Student: Which surface of the target does this minibinder cover?

Tutor: The target is an HTH marR-type domain-containing protein from Anaerolineales. The binder lies across a helix rich in arginine and lysine, and over neighbouring nonpolar side chains. All structures and binding effects here are computed predictions, not laboratory measurements.

Student: Here is the target sequence: MSDDLSVEAYLYHHFHTIYVLLDDGDKRTFKQLDLTFTQYNFLRTLDAANADSLTVSEAAKILLCTRGNITRLVKRLEKSNLVRLGNDAHDQRLVRITLTAKGQGKFEQARQLHNASIQRRMAAFTPEQRQQLIDLTATAVRLLQADLATKTS

And the starting binder: SLEESEEVLAQYSEEELIEAFNNASPKNKAIAQEVLDEMVDFSEEMGEELTDEDFFELDYGEIAEEYGMDKNEILIVLLGAYFQYRDYKKAKQ

The two are predicted to dock like this:
Amino acid sequence: MSDDLSVEAYLYHHFHTIYVLLDDGDKRTFKQLDLTFTQYNFLRTLDAANADSLTVSEAAKILLCTRGNITRLVKRLEKSNLVRLGNDAHDQRLVRITLTAKGQGKFEQARQLHNASIQRRMAAFTPEQRQQLIDLTATAVRLLQADLATKTS
Amino acid sequence: SLEESEEVLAQYSEEELIEAFNNASPKNKAIAQEVLDEMVDFSEEMGEELTDEDFFELDYGEIAEEYGMDKNEILIVLLGAYFQYRDYKKAKQ
């Protein structure tokens, strides 16, 4: 084991640990409602659409999901009566995914719990600490996005 | 994920994975069958055939967490279930 951790490695380790801790908290929050984070995010996407529905292709693009993962996700939500499948009004060959009333209620409950969790967890920092973190993490986001763009563009 | 599925396929033949599924515990067989059935039912509703990629790219970590089981174990038995299904579909053509 190296005792010579670089400043860069130390910084990376902290970001990774923060991600794991935030993710664990989110899992605990959504588990209270028998939801995964992915399920929550799908319900949120349907609610935000304000339209009657999304096609499977539209949902996959918005969620940046593979077809296999969106397929399983939709079927699980349908079995829980949180969404339903129907035909598009203009093209009966297209299947559209609609949020049910139960799904709307479940999303609202999950959104409220998630917002409360975020508020509680972020309030542990002082206002000065939050501002410093906002500034530094904004810089980190820009730099990491730029790094990924050089590999894909 | 694709990487996880490819790692397993580097170690095991499809026939070995099918055998692993068929010899899995009743609990693990039931879970793998449930996941397979969900995807098959939805593909029929959509009128689209399931592909290898649909299974290889699944989030096995999320599935494992949902059922409270080991990720590597569910990956092996689910791939076996899928290959058995795929072979059955080919034989019926």

The first round makes the binder swaps Glu48Trp/Glu57Asp. Loop residue Glu48 forms a salt bridge with target Arg67, while Glu57 touches target Thr66 and makes a backbone hydrogen bond to Asn69. What happens?

Tutor: The pair is predicted to be strongly beneficial and becomes the running best. Trp48 lies against target Val56 and Arg67, and Asp57 keeps the old contacts. The broad indole ring probably adds useful packing, though neither swap is isolated.

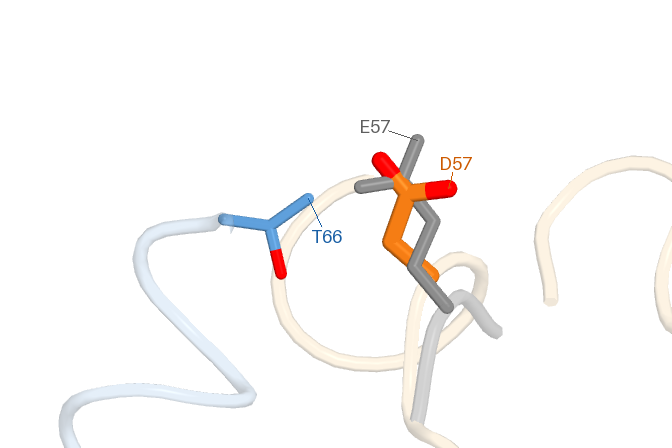
Glu57Asp beside target Thr66, with the old side chain gray, the new one orange and target residues blue. Dashes in these pictures mark polar contacts in a single prediction; a bond that most other predictions lack is treated as absent in the text.

Student: What about Met39Thr? This helix 3 methionine rests on target Gly68 and Thr71.

Tutor: It is predicted to be deleterious, so Met39 stays. Threonine keeps only the Thr71 contact, and is probably too short to cover the space over the glycine.

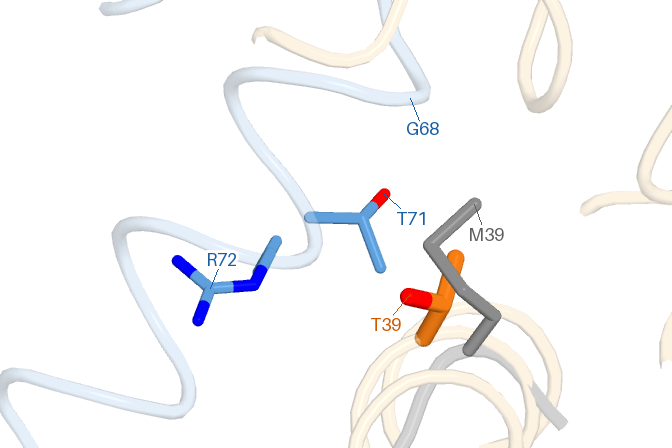
Met39Thr with target Gly68, Thr71 and Arg72.

Student: Next is Phe42Ile/Trp48Thr. Phe42, in helix 3, sits among target Val56, Thr71, Val74, Lys75 and Leu85, and Trp48 covers Val56 and Arg67.

Tutor: The predicted effect is severely deleterious, and both swaps are dropped. No reliable placement of the binder emerges. Removing both rings may cost too much packing, but this round cannot divide the blame.

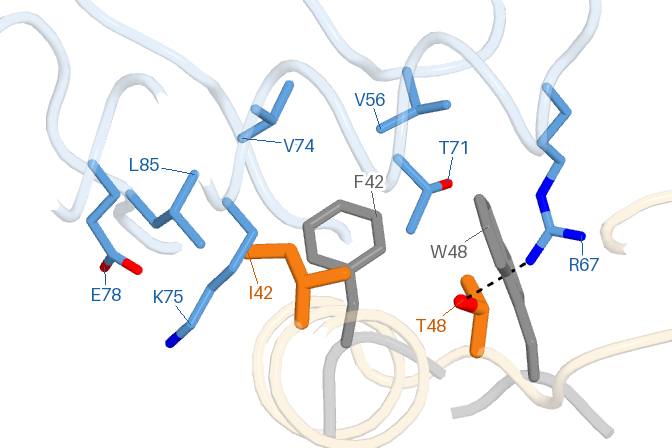
Phe42Ile/Trp48Thr with target Val56, Arg67, Thr71, Val74, Lys75, Glu78 and Leu85.

Student: And Met46Phe, further along that helix, where methionine touches target Val56 and Val95?

Tutor: That swap is predicted to be beneficial and joins the running best. Phe46 gives up Val56 but spreads over target Leu85, Gly86, Asn87 and Val95, and binder Phe42 now reaches Val95 too. A flat ring seems to suit this strand surface.

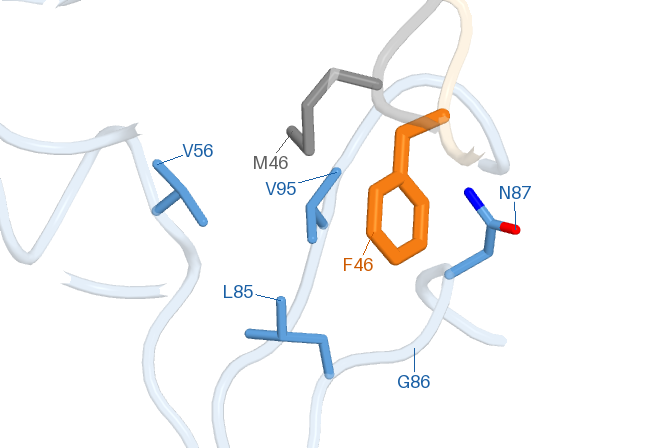
Met46Phe with target Val56, Leu85, Gly86, Asn87 and Val95.

Student: Phe56Leu changes a helix 4 residue with no lasting target contact. Does it matter?

Tutor: It is predicted to be neutral, so Phe56 remains. Leucine makes no consistent contact either.

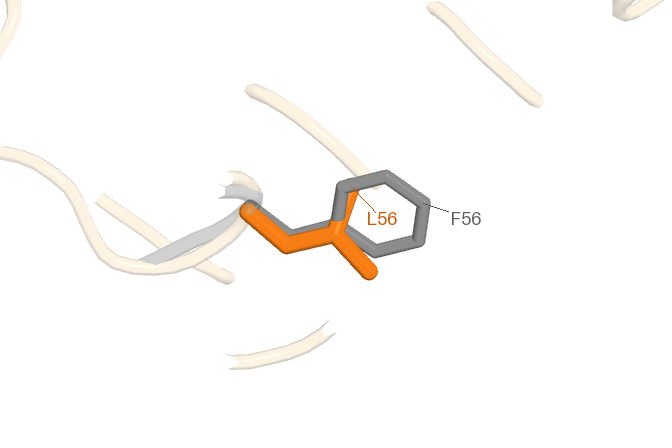
Phe56Leu, with no target residue near enough to draw.

Student: Then comes Glu38Leu in helix 3. The glutamate now lies against target Lys75 and Arg76, with a salt bridge to the arginine.

Tutor: The prediction is beneficial, and Leu38 enters the running best. It touches the same two residues without the salt bridge. Lysine and arginine have long hydrocarbon stems, and covering them may be worth more than an exposed charge pair. Binder Glu66 also settles against Arg76.

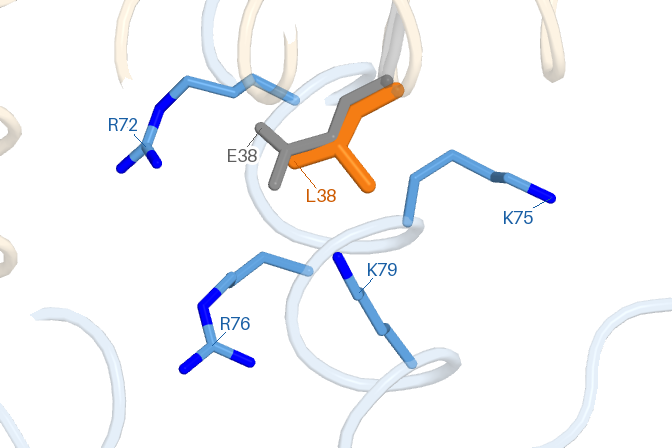
Glu38Leu with target Arg72, Lys75, Arg76 and Lys79.

Student: How does Leu2Ile/Glu45Arg fare? Leu2, in helix 1, has no steady target partner. Glu45, in helix 3, pairs with target Lys75 but sits near the like-charged Glu78.

Tutor: Together they are predicted to be neutral, and neither is kept. Ile2 finds no partner. Arg45 pairs with target Glu78 and hydrogen-bonds to the Leu85 backbone, but now neighbours the positive Lys75. One attraction and one repulsion appear to be traded for another of each.

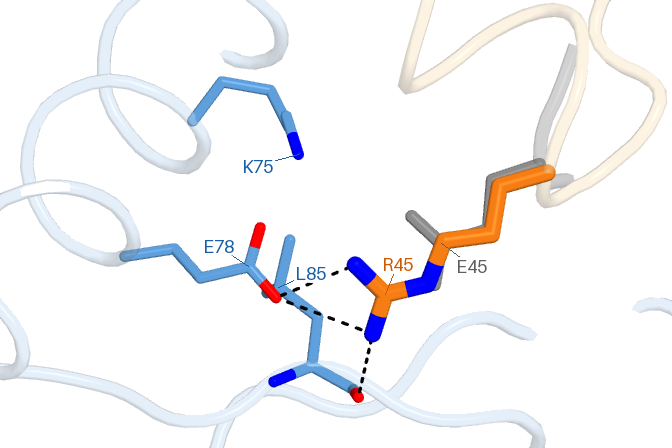
Glu45Arg with target Lys75, Glu78 and Leu85.

Student: What of Ile74Leu, at a helix 6 position without regular target contact?

Tutor: A neutral effect is predicted, and Ile74 stays. Leucine likewise stays off the interface, and the few contacts that shift elsewhere make no clear difference.

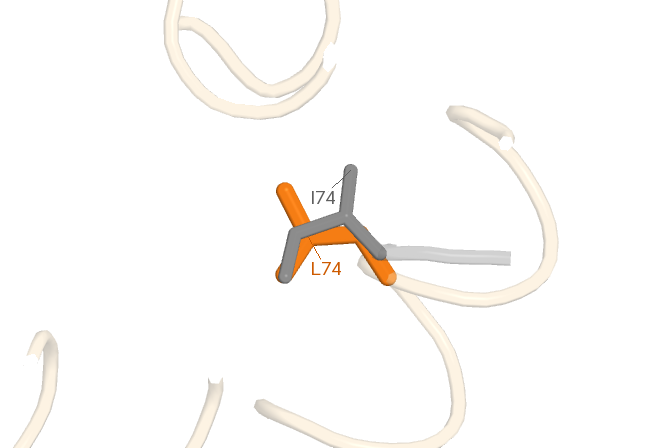
Ile74Leu, with no target residue within drawing distance.

Student: Now Phe42Asp. The ring currently touches target Val56, Thr71, Val74, Lys75, Leu85 and Val95.

Tutor: This is predicted to be strongly deleterious, so Phe42 is retained. Aspartate reaches only Thr71 and Lys75, and binder Phe46 loses target Gly86 and Asn87. A short, charged side chain presumably leaves the nonpolar patch unfilled, even with a lysine nearby.

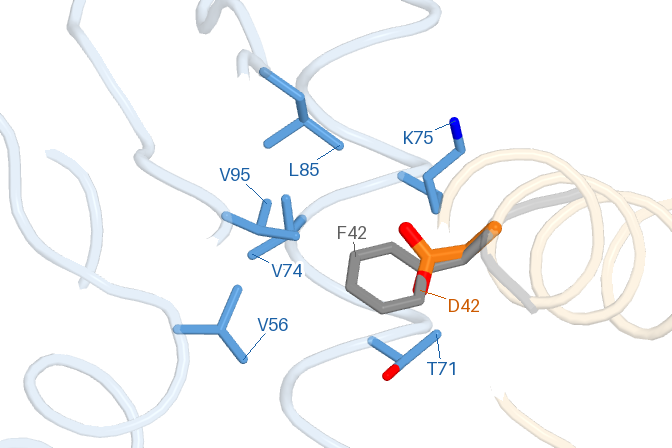
Phe42Asp with target Val56, Thr71, Val74, Lys75, Leu85 and Val95.

Student: Consider Glu45Arg/Tyr60Ala. Glu45 still lies between target Lys75 and Glu78, and Tyr60, in helix 5, has no persistent target contact.

Tutor: The combination comes out neutral in the prediction and is set aside. Arg45 repeats its exchange of charge partners, and Ala60 makes no steady contact.

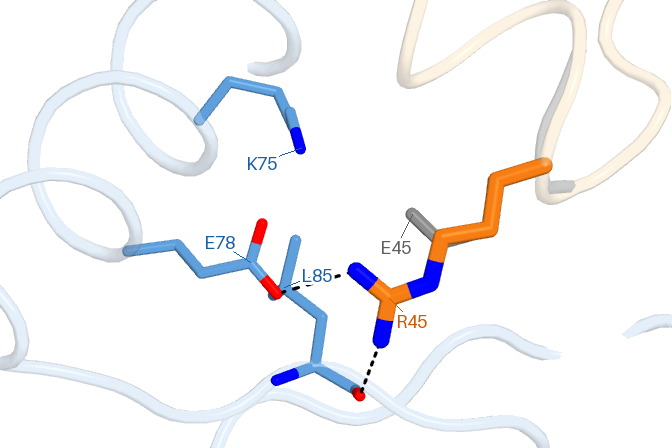
Glu45Arg beside target Lys75, Glu78 and Leu85.

Student: What about Phe42Tyr/Trp48Thr, with Phe42 in its nonpolar patch and Trp48 over target Val56 and Arg67?

Tutor: They are predicted to be neutral, leaving the running best unchanged. Tyr42 keeps all the phenylalanine's partners except Val56, while Thr48 loses touch with the target. Trp48 thus looks dispensable here. That points to Ile42 as the larger problem earlier, although the surrounding design has changed since.

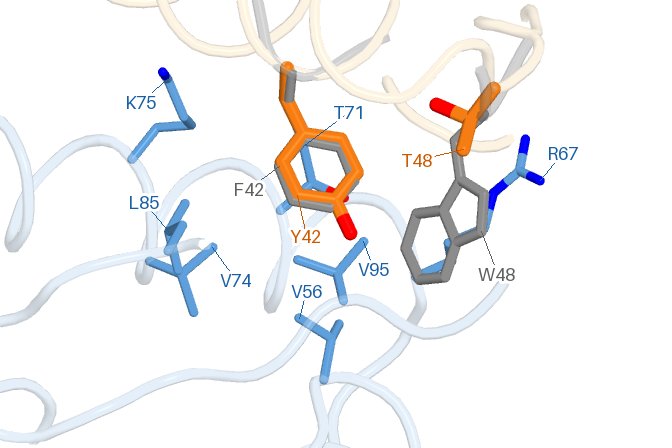
Phe42Tyr/Trp48Thr with target Val56, Arg67, Thr71, Val74, Lys75, Leu85 and Val95.

Student: Next, Asp41Glu/Glu66Leu. Asp41, in helix 3, only grazes target Lys75. Glu66, in helix 5, forms salt bridges with target Arg72 and Arg76.

Tutor: A heavily deleterious effect is predicted, and neither swap survives. The binder has no dependable position on the target. Leucine cannot pair with the arginines, which is the likelier cause, but Glu41 may contribute.

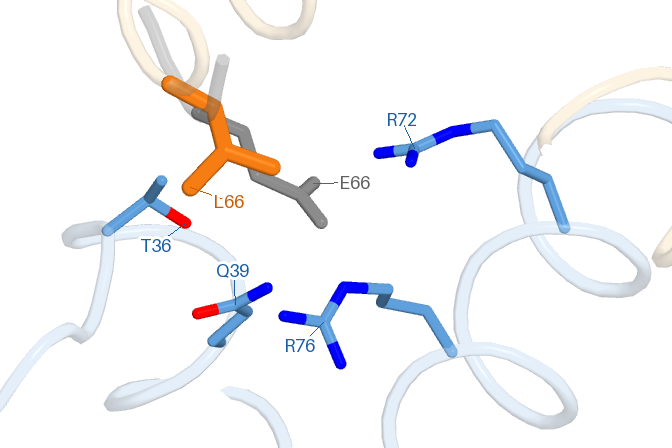
Glu66Leu, superimposed on the earlier design's pose, with target Thr36, Gln39, Arg72 and Arg76.

Student: And Leu38Ile/Glu66Ser? Leu38 covers target Lys75 and Arg76, and Glu66 holds those same salt bridges.

Tutor: This pair is also predicted to be strongly deleterious and is discarded. The binder docks differently, with Ile38 on target Leu64 and Ile70, and Ser66 hydrogen-bonded to target Cys65 and Arg67. Both rounds that remove Glu66 lose the original arrangement, suggesting that it anchors the binder, though it never changes alone.

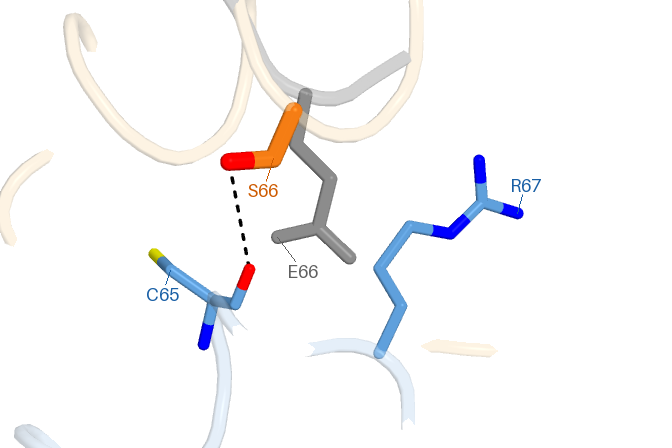
Glu66Ser, with the two binders superimposed, beside target Cys65 and Arg67.

Student: Phe46Met/Asp57Glu restores two starting residues. Phe46 spans target Leu85, Gly86, Asn87 and Val95, and Asp57 makes a backbone hydrogen bond to target Asn69.

Tutor: The reversal is predicted to be deleterious, so Phe46 and Asp57 stay. Met46 retreats to target Val56 and Val95, while Glu57 keeps the hydrogen bond and touches Thr66. Lost strand coverage is the probable reason, consistent with the earlier single swap at position 46.

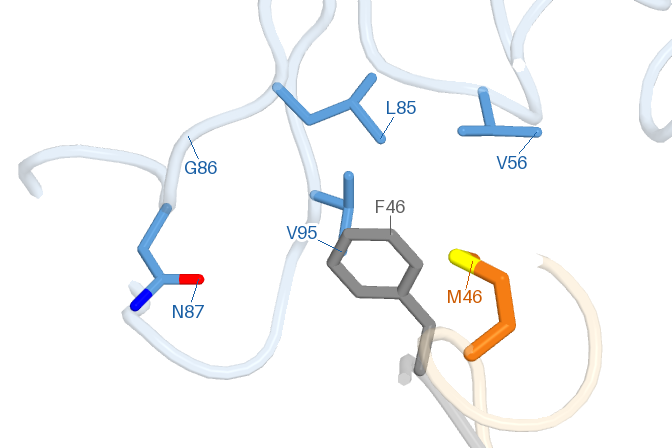
Phe46Met with target Val56, Leu85, Gly86, Asn87 and Val95.

Student: What does Glu45Arg do alone, replacing the glutamate paired with target Lys75?

Tutor: It is predicted to be neutral and is not adopted. Arg45 again pairs with target Glu78, and binder Asp41 takes over Lys75. With opposite charges side by side on the target, either sign seems acceptable.

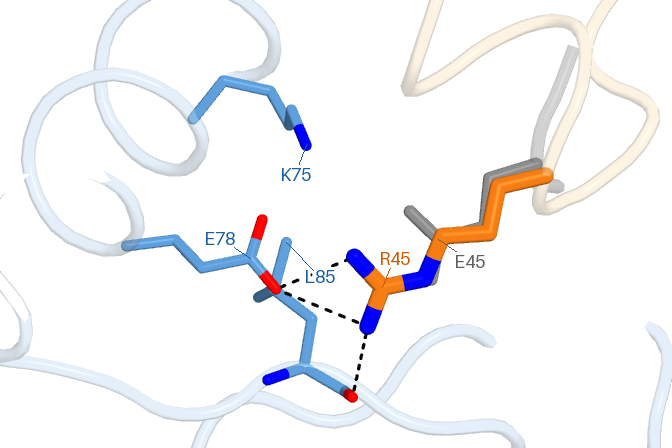
Glu45Arg among target Lys75, Glu78 and Leu85.

Student: How about Glu65Ala in helix 5, where the glutamate leans on target Lys27 and Thr36?

Tutor: The predicted result is neutral, and Glu65 remains. Alanine only brushes Thr36, so those contacts apparently contribute little.

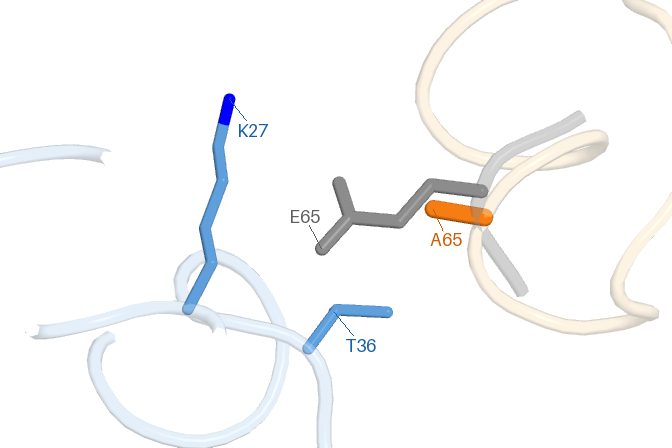
Glu65Ala with target Lys27 and Thr36.

Student: And Asn28Asp, at a helix 3 position with no stable target contact?

Tutor: That is predicted to be neutral as well, so Asn28 stays. The added charge finds no partner on the target.

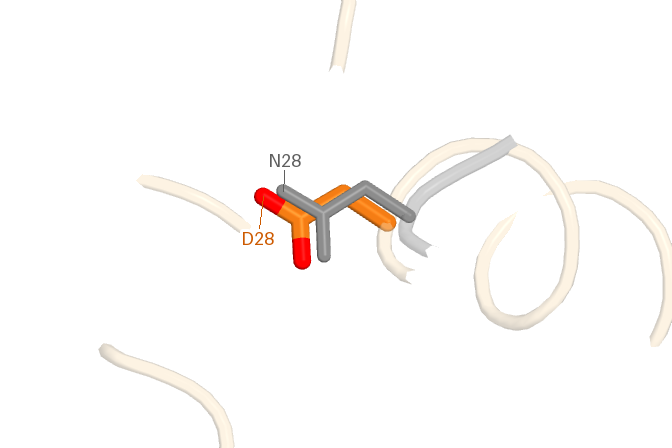
Asn28Asp, with no target residue close enough to show.

Student: Then there is Leu38Val, at the leucine lying over target Lys75 and Arg76.

Tutor: Valine is predicted to be deleterious, and Leu38 is kept. Val38 touches Lys75 but misses Arg76, and binder Glu34 and Val35 lose their contacts with target Lys79 and Arg72. Since glutamate also trails leucine, the position seems to need both reach and nonpolar character.

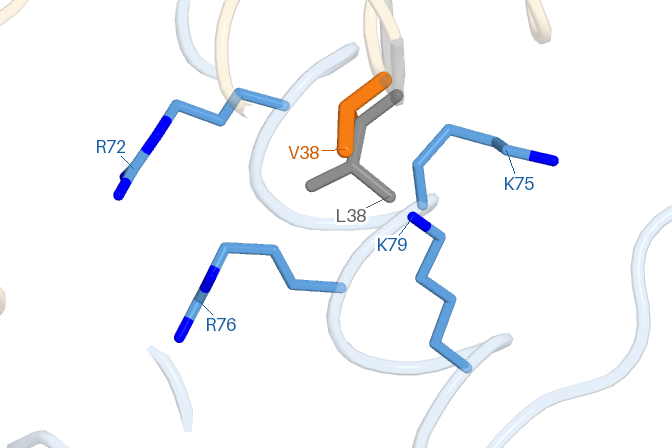
Leu38Val with target Arg72, Lys75, Arg76 and Lys79.

Student: Which design is best overall?

Tutor: The one carrying Glu38Leu/Met46Phe/Glu48Trp/Glu57Asp, which is predicted to be far better than the start, with a confidently modelled interface. Its sequence is: SLEESEEVLAQYSEEELIEAFNNASPKNKAIAQEVLDLMVDFSEEFGWELTDEDFFDLDYGEIAEEYGMDKNEILIVLLGAYFQYRDYKKAKQ

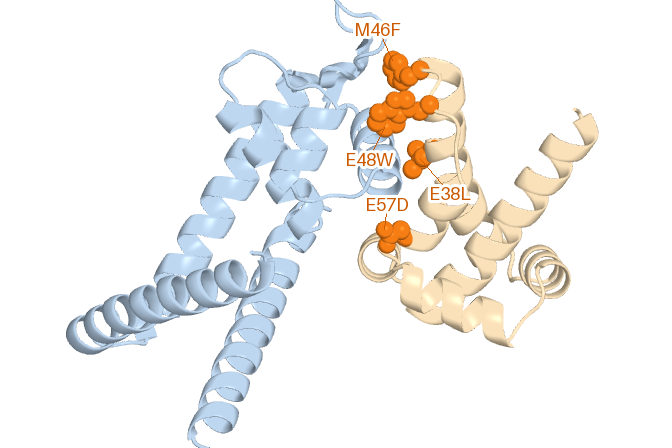
The whole final complex, with the target pale blue, the binder pale orange and side chains that differ from the start as orange spheres.

Student: So what does this target want from a binder?

Tutor: The predictions favor a nonpolar face on binder helix 3. That means an aromatic ring at 42 for the patch around target Val74 and Leu85, phenylalanine at 46 over the strands, methionine at 39 over Gly68, and leucine at 38 across the stems of Lys75 and Arg76. They also favor keeping Glu66 opposite target Arg72 and Arg76. Trp48 and Asp57 help as a pair, though the tryptophan appears replaceable alongside Tyr42. Binder position 45 accepts either charge, and 65 tolerates alanine. Avoid aspartate at 42, short branched side chains at 38 and 39 and probably 42, and, on less direct evidence, loss of the negative charge at 66.